Editing a nanobody against a Halomonas cupin protein

A loop glutamine, whose amide can both give and accept hydrogen bonds, stands out at this site on a cupin domain-containing protein from Halomonas. Beside it run strands bearing hydrophobic side chains and arginines. Nothing here comes from an experiment: all structures and changes in binding are computed predictions.

Target sequence: MTRPQASSQEQINNDQVIVTRWDFPPGAETGWHRHAHDYVIVPIHDGVMLLETSDGHREVTLQAGVCYNRLEGTEHNVINNSETPFSFVEVELK

Starting nanobody: QVQLVESGGGLVQAGGSLRLSCAASGIISSINNMGWYRQAPGKERELVAGILSLSGSTYYADSVKGRFTISRDNAKNTVYLQMNSLKPEDTAVYYCAASLYTDPEYYYWGQGTQVTVSS

Here is the predicted structure of the unmutated complex.
Amino acid sequence: MTRPQASSQEQINNDQVIVTRWDFPPGAETGWHRHAHDYVIVPIHDGVMLLETSDGHREVTLQAGVCYNRLEGTEHNVINNSETPFSFVEVELK
Amino acid sequence: QVQLVESGGGLVQAGGSLRLSCAASGIISSINNMGWYRQAPGKERELVAGILSLSGSTYYADSVKGRFTISRDNAKNTVYLQMNSLKPEDTAVYYCAASLYTDPEYYYWGQGTQVTVSS
């Protein structure tokens, strides 16, 4: 299965934080990756994303402006398995 | 902790209707979304419908669009699933589910309510 790649734009990278905007066209994915830092997700749009993890798939519902965090070591693939685009900002904490 | 209690399941003939209810209690101020999943024998649990706590936006699985409607009564912290034009394929245990925006990957689940659609 071939999915479009989500696009990323690094906005800030300094001694304290890395801030990246992620844009997901319909069907797009990040690819498998492991997070090297604790991070905060700041959704820009409402959306339902599909997470692929080693334990299976799960759907995660995002609300615009409703933030959450995760710890370093999280490993997954993030997929927009819907017909509408969504975006979020990822703030990594060094 | 969030507690979810479903009601309204039962046996109905194809083409009929049922209305499911799910009441939330506990630490409900942080609810990100509430909704419904279903699981038929031998199949994985699948999303049916949900509603976002802030915007009130709704979302549906393709298989139920146009037939099922989710709604919310904020005063009672209760969501409803109106199921119309039921088909035998809708037969499943229906689970209310909620996530908190402090950890939206973790879902709280109700006990489930059986819906059986006879042909």
């Amino acid at each position: 299965m071939t999915r479009p790649q989500a696009s990323s734009q690094e906005q800030i990278n300094n001694d304290q934080v890395i801030v990246t905007r992620w844009d997901f066209p319909p069907g797009a994915e990040t690819g498998w990756h492991r997070h090297a830092h604790d991070y905060v997700i700041v959704p820009i749009h409402d959306g339902v994303m599909l997470l692929e993890t080693s334990d299976g798939h799960r759907e995660v519902t995002l609300q615009a402006g409703v933030c959450y965090n995760r710890l370093e070591g999280t490993e997954h693939n993030v997929i927009n398995n819907s017909e509408t685009p969504f975006s979020f900002v990822e703030v990594e904490l060094k | 902790q969030v507690q979810l209690v479903e009601s309204g399941g039962g046996l109905v003939q194809a083409g009929g209707s049922l209305r499911l209810s799910c009441a939330a209690s506990g630490i409900i101020s942080s609810i990100n979304n509430m909704g419904w999943y279903r699981q038929a024998p031998g199949k994985e649990r699948e999303l049916v419908a949900g509603i976002l706590s802030l915007s009130g936006s709704t979302y549906y699985a393709d298989s139920v669009k146009g037939r099922f409607t989710i709604s919310r009564d904020n005063a009672k912290n209760t969501v409803y699933l109106q199921m119309n034009s039921l088909k035998p394929e809708d037969t499943a245990v229906y689970y209310c589910a909620a996530s908190l925006y402090t950890d939206p990957e973790y879902y709280y689940w109700g006990q489930g309510t059986q819906v059986t659609v006879s042909s």

Residues are numbered sequentially along each chain, without an antibody scheme. Initially the binder's CDR1 and CDR2 loops meet target Thr61 and Gln63, while CDR3 reaches Val60, Val66, Tyr68 and Arg70. Edits are always to the binder, and each trial is compared with the parent sequence, the best design so far.

Problem: What does Tyr59Met do in CDR2?

Solution: Predicted affinity decreases. The tyrosine only grazes target Thr61, yet with methionine the binder cannot be placed reliably. So light a contact hardly explains the loss, and the edit is dropped.

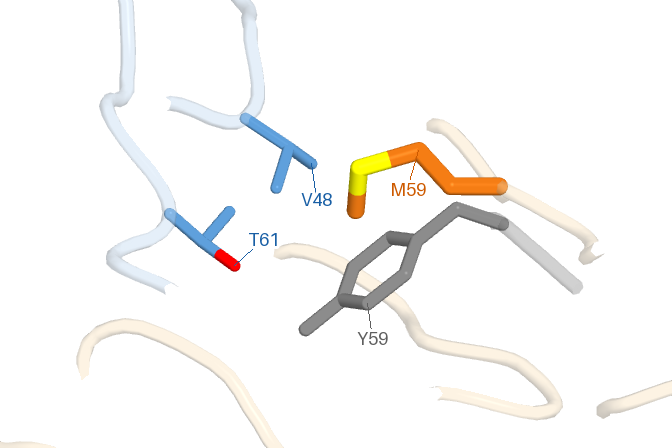
Tyr59Met near Val48 and Thr61, with the old side chain gray, the new one orange and target residues blue. These views use one predicted model apiece and draw its polar contacts as dashes; some don't hold up in repeat predictions, and the text doesn't count them.

Problem: How does Tyr101Met fare in CDR3?

Solution: It increases predicted affinity and enters the parent sequence. Both side chains rest against target Val66. Flexible methionine may fit this small hydrophobic surface better than a rigid ring, although the contact partner is unchanged.

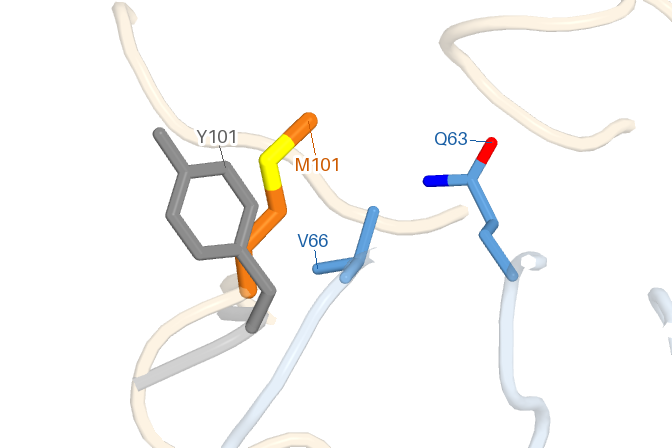
Tyr101Met beside target Gln63 and Val66.

Problem: What follows from Pro104Gly + Glu105Arg in CDR3?

Solution: Predicted affinity decreases sharply, and no dependable binding arrangement emerges. Proline lies against target Val60 and Tyr68, while glutamate forms salt bridges with Arg58 and Arg70. A looser backbone and a reversed charge could each hurt, but this trial cannot separate them.

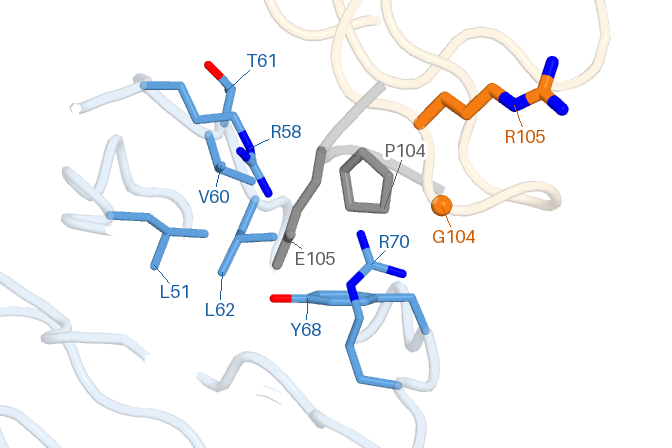
Pro104Gly + Glu105Arg laid onto the parent's pose, near target Arg58, Val60, Tyr68 and Arg70.

Problem: What is the effect of Ser53Leu in CDR2?

Solution: There is a large decrease in predicted affinity. Serine hydrogen-bonds to target Gln63 through both backbone and side chain. Leucine is bulkier and has no hydroxyl, which may explain why the binder's placement becomes uncertain.

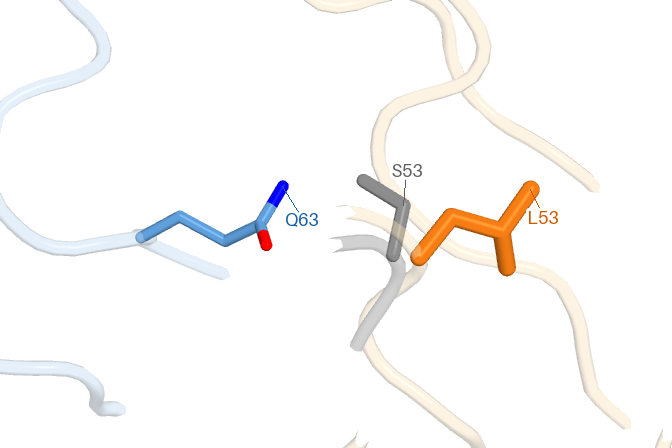
Ser53Leu next to target Gln63.

Problem: What happens with Ser53Leu + Glu105Trp?

Solution: Predicted affinity decreases, though less than with Ser53Leu alone. Leu53 merely brushes target Gln63, which gains a bond to the backbone of binder Ser55. Trp105 gives up the salt bridges but keeps hydrophobic contact with target Leu51 and Val60, reaches Thr74 and His76, and hydrogen-bonds to Arg58 and Tyr68. That broad contact may offset some of the leucine's cost, but neither edit is kept.

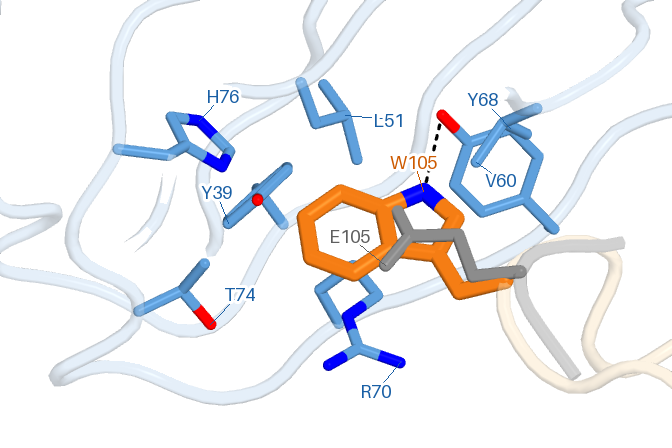
Glu105Trp among target Leu51, Val60, Tyr68, Arg70, Thr74 and His76.

Problem: Where does Tyr107Ser in CDR3 lead?

Solution: Predicted affinity increases, so the edit is carried forward. Tyrosine's hydrogen bond to the backbone of target Glu59 disappears, and serine makes no lasting contact. Meanwhile binder Glu105 gains contact and a hydrogen bond with target Tyr68, and binder Pro104 leaves Val60. The smaller residue perhaps lets the loop settle differently.

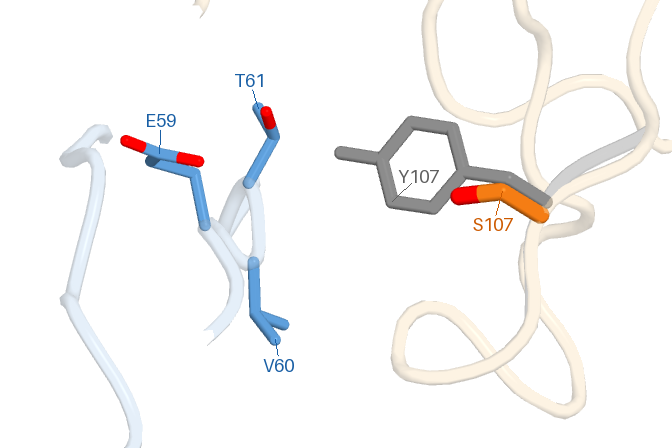
Tyr107Ser near target Glu59, Val60 and Thr61.

Problem: What comes of Leu54His in CDR2?

Solution: Predicted affinity decreases steeply. Leucine leans against target Gln63 and bonds to it through the backbone. Histidine could in principle keep that bond, but its flat, polar ring may fit poorly, and the modelled complex is unreliable.

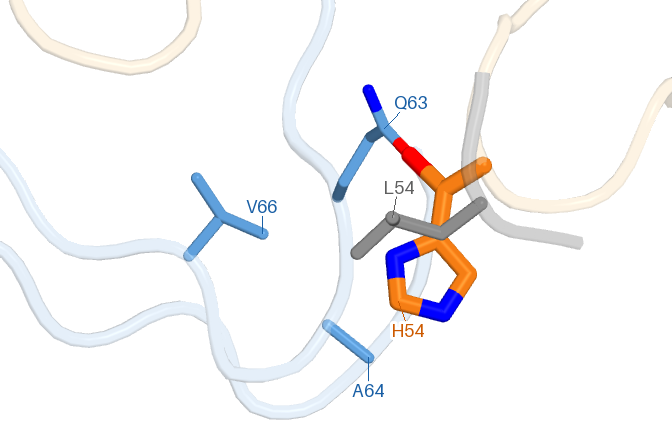
Leu54His beside target Gln63, Ala64 and Val66.

Problem: What does Asn33Asp do in CDR1?

Solution: Predicted affinity stays about the same. Aspartate keeps asparagine's contact with target Thr61 and adds a hydrogen bond to it. The cost of drawing a charge away from water may cancel that gain, and the parent sequence retains asparagine.

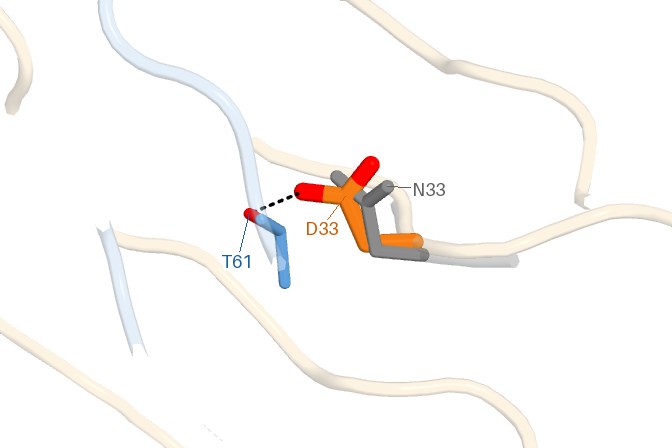
Asn33Asp against target Thr61.

Problem: How does the design respond to Thr102Pro in CDR3?

Solution: Its predicted affinity decreases greatly. Threonine skims target Tyr68, and proline skims Val66 and Cys67 as well. Farther away, binder Asn32 loses hydrogen bonds to target Thr61 and Gln63, and binder Tyr59 loses one to Thr61. Binder Asn33, Ser57 and Pro104 gain contacts, evidently without compensating. Proline's constrained backbone may shift the whole fit.

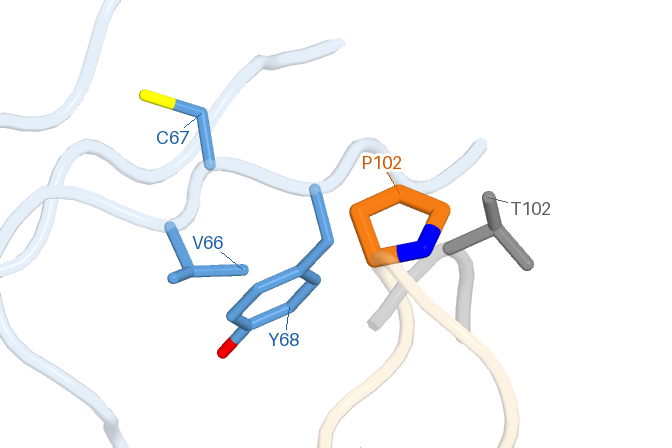
Thr102Pro alongside target Val66, Cys67 and Tyr68.

Problem: What does Glu105Arg do by itself?

Solution: It decreases predicted affinity. Glutamate pairs with target Arg58 and Arg70, hydrogen-bonds to Tyr68 and lies against Leu51 and Val60. Arginine still touches Leu51 and Arg70, but loses those polar bonds and brings positive charge close to both target arginines. Repulsion is a likely contributor.

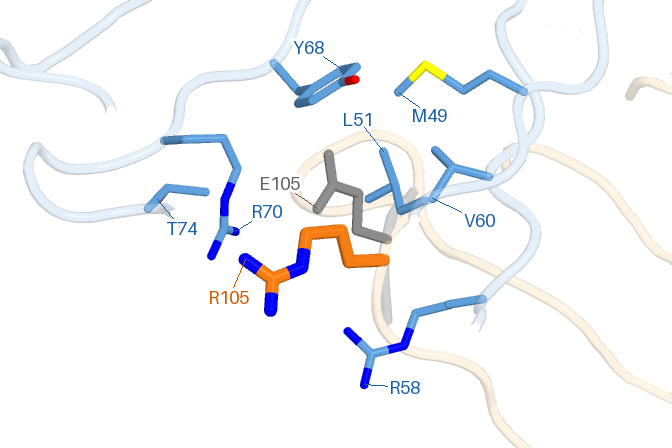
Glu105Arg near target Leu51, Arg58, Tyr68 and Arg70.

Problem: What is the result of Pro104Leu?

Solution: A large decrease in predicted affinity follows, leaving the binder's position unresolved. Proline sits against the ring of target Tyr68. Since leucine is hydrophobic too, proline's compact shape or its hold on the backbone probably matters.

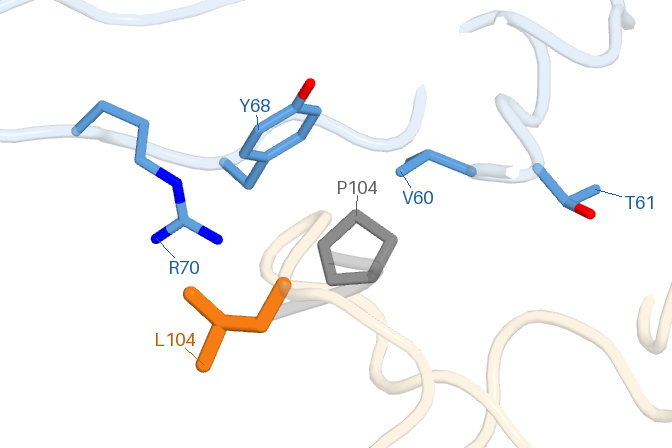
Pro104Leu laid onto the parent's pose, near target Val60, Thr61, Tyr68 and Arg70.

Problem: How does Ser55Ala + Pro104Asp turn out?

Solution: Predicted affinity decreases sharply, with no trustworthy model of the complex. Alanine removes the CDR2 hydroxyl that bonds to target Asp46, while aspartate puts a charge where proline meets Tyr68. The share of each edit is unknown.

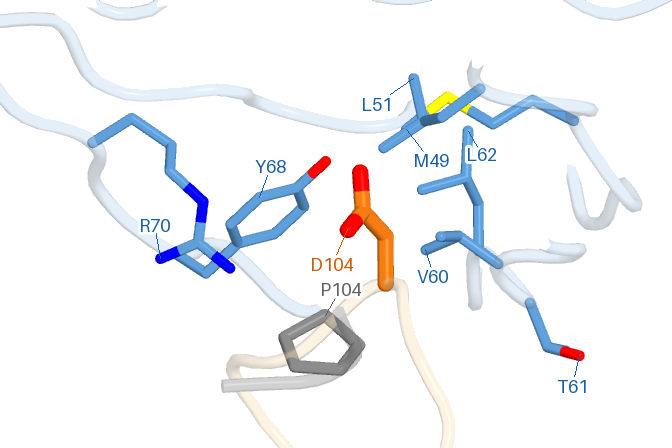
Pro104Asp laid onto the parent's pose, near target Leu51, Val60, Tyr68 and Arg70.

Problem: What happens in CDR2 with Leu52Met + Tyr59Val?

Solution: The pair greatly decreases predicted affinity. Methionine preserves leucine's contacts with target Asp46, Thr61 and Gln63. In this parent sequence, Tyr59 touches target Val48 and Thr61 and hydrogen-bonds to the latter, whereas valine reaches only Val48. That suggests the missing tyrosine matters, although neither edit is tested alone.

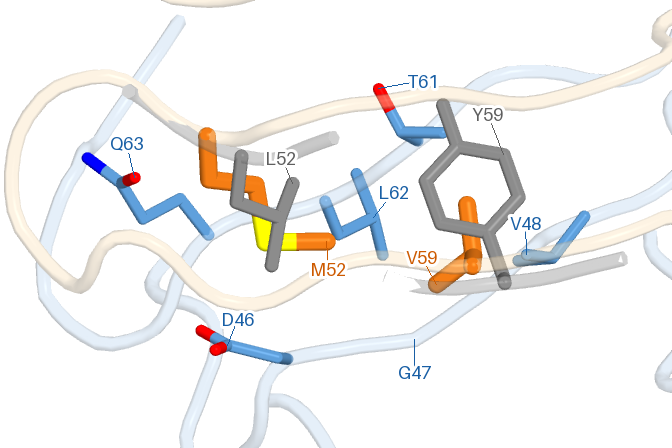
Leu52Met + Tyr59Val near target Asp46, Val48, Thr61 and Gln63.

Problem: What does Met101Tyr do at this point?

Solution: Predicted affinity decreases by a wide margin. Methionine lies against target Val66, and restoring tyrosine leaves the binding geometry in doubt. This agrees with the earlier preference for methionine, but the contacts do not explain the size of the loss.

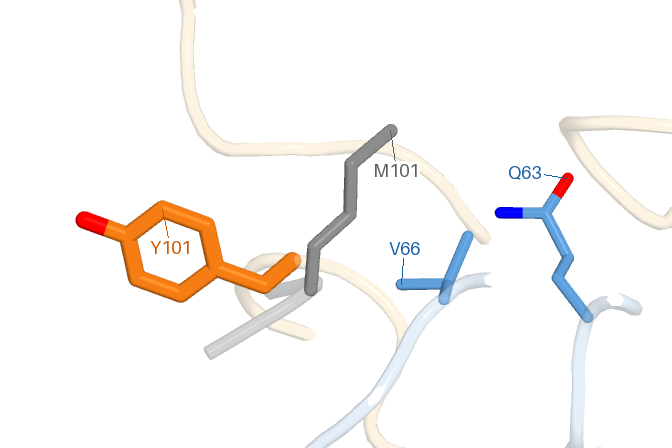
Met101Tyr laid onto the parent's pose, beside target Gln63 and Val66.

Problem: How does Asn33Leu fare?

Solution: Predicted affinity decreases. Leucine touches target Thr61 as asparagine does, but binder Ser53 loses its backbone bond to Gln63 and binder Tyr59 no longer rests against Thr61. The bulkier, nonpolar side chain may disturb its CDR2 neighbors.

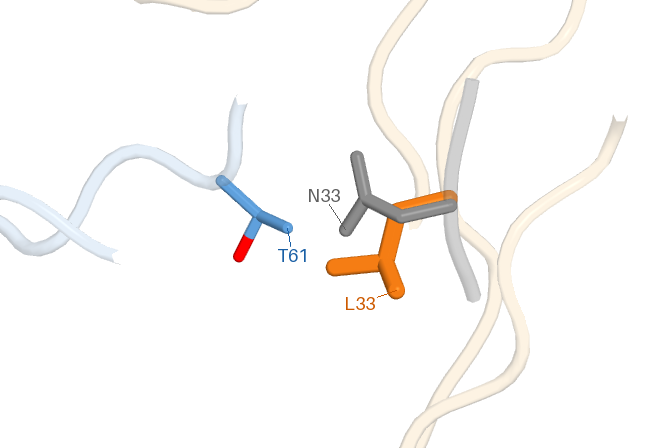
Asn33Leu against target Thr61.

Problem: What follows from Ser53Asp + Pro104Ser?

Solution: The decrease in predicted affinity is large, and the binder finds no convincing placement. The edits replace a serine bonded to target Gln63 and the proline against Tyr68. Both positions also fare badly with leucine, so either edit could be responsible.

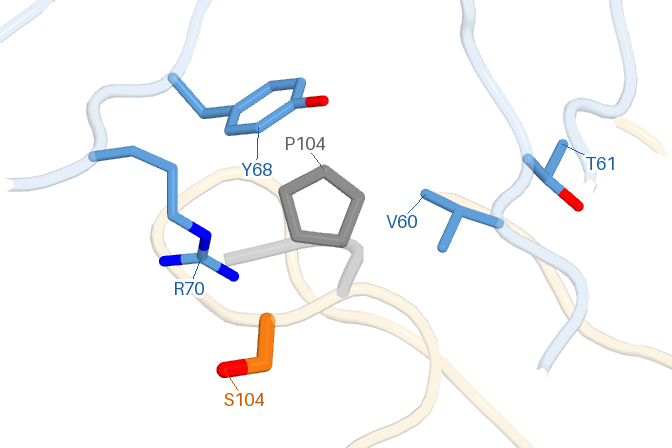
Pro104Ser laid onto the parent's pose, near target Val60, Thr61, Tyr68 and Arg70.

Problem: What comes of Met34Val + Leu52Arg, in CDR1 and CDR2?

Solution: Predicted affinity increases, and both edits join the parent sequence. Position 34 has no lasting target contact before or after. Arg52 keeps leucine's contacts with target Asp46, Thr61 and Gln63, and adds hydrogen bonds to the backbones of Gly47 and Leu62. Binder Asn33 and Ser57 also gain bonds, to Thr61 and Asp46 respectively. Arginine's long reach and hydrogen-bond donors plausibly suit this spot, but an internal effect of Val34 cannot be excluded.

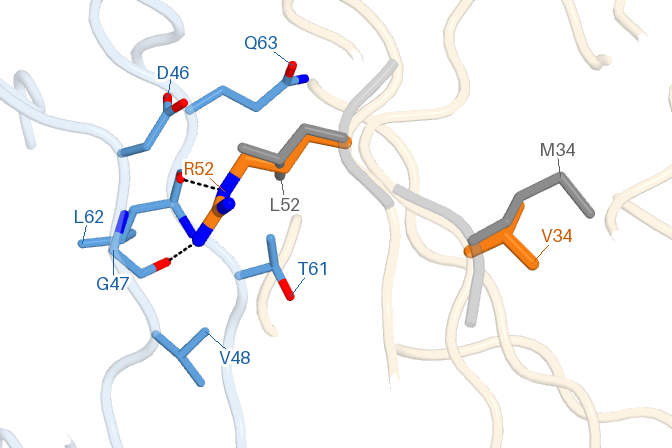
Met34Val + Leu52Arg, with target Asp46, Gly47, Thr61, Leu62 and Gln63.

Problem: What does Asn33Asp do in this new parent sequence?

Solution: Now it decreases predicted affinity. Asparagine already hydrogen-bonds to target Thr61, so aspartate brings a charge without adding a bond there, which may explain the difference from before. Binder Asn32 also loses some contact with Gln63, while binder Lys65 gains a salt bridge to Glu83.

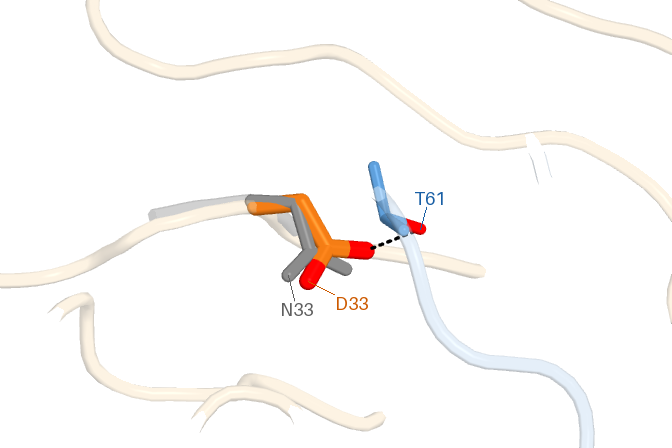
Asn33Asp beside target Thr61.

Problem: How does Leu54His fare in the same background?

Solution: Once more, predicted affinity decreases sharply. Leucine's close fit and backbone bond to target Gln63 give way to an uncertain complex. The same result in two backgrounds suggests that histidine itself is poorly suited here.

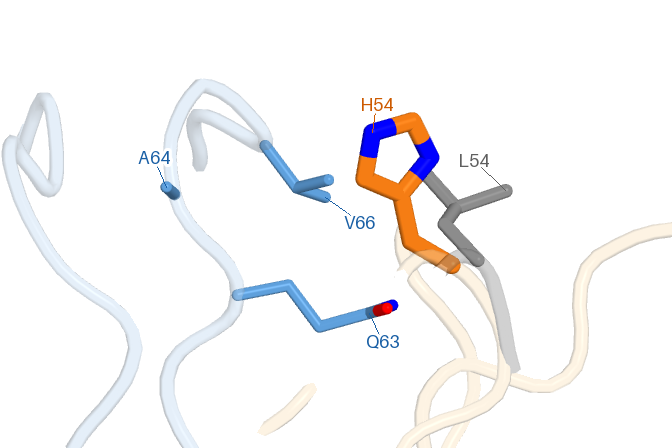
Leu54His laid onto the parent's pose, near target Gln63, Ala64 and Val66.

The best design overall carries Met34Val + Leu52Arg + Tyr101Met + Tyr107Ser. Its predicted affinity is far above the starting design's, and its modelled interface is moderately confident.

Final nanobody: QVQLVESGGGLVQAGGSLRLSCAASGIISSINNVGWYRQAPGKERELVAGIRSLSGSTYYADSVKGRFTISRDNAKNTVYLQMNSLKPEDTAVYYCAASLMTDPEYSYWGQGTQVTVSS

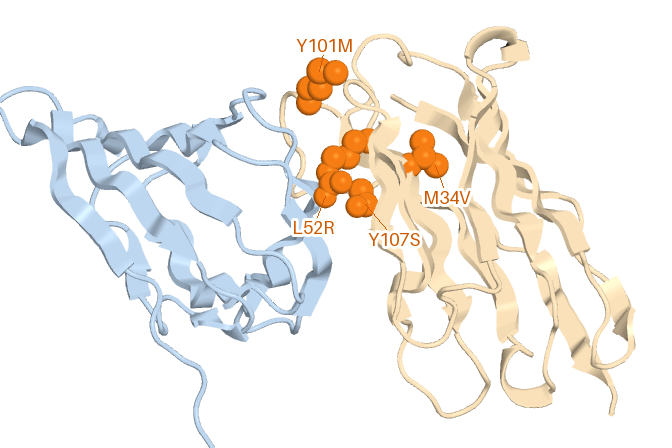
The final complex, with the target pale blue, the binder pale orange and side chains that differ from the start as orange spheres.

Around target Thr61 and Gln63, the predictions favor a close hydrogen-bond network: asparagines at binder positions 32 and 33, a small hydroxyl at 53, leucine at 54 and tyrosine at 59. Arg52, introduced alongside Val34, extends it to the target backbone, and Ser55 and Ser57 bond to target Asp46.

In CDR3, they favor flexible, hydrophobic Met101 against target Val66, compact Pro104 against Val60 and Tyr68, and small Ser107. Acidic Asp103 and Glu105 meet target Arg70, with Glu105 also pairing with Arg58.

The predictions argue against positive charge at binder position 105, proline at 102, tyrosine at 101, histidine at 54, leucine at 33 or 53, aspartate at 33 in the final background, and replacing Tyr59 or Pro104.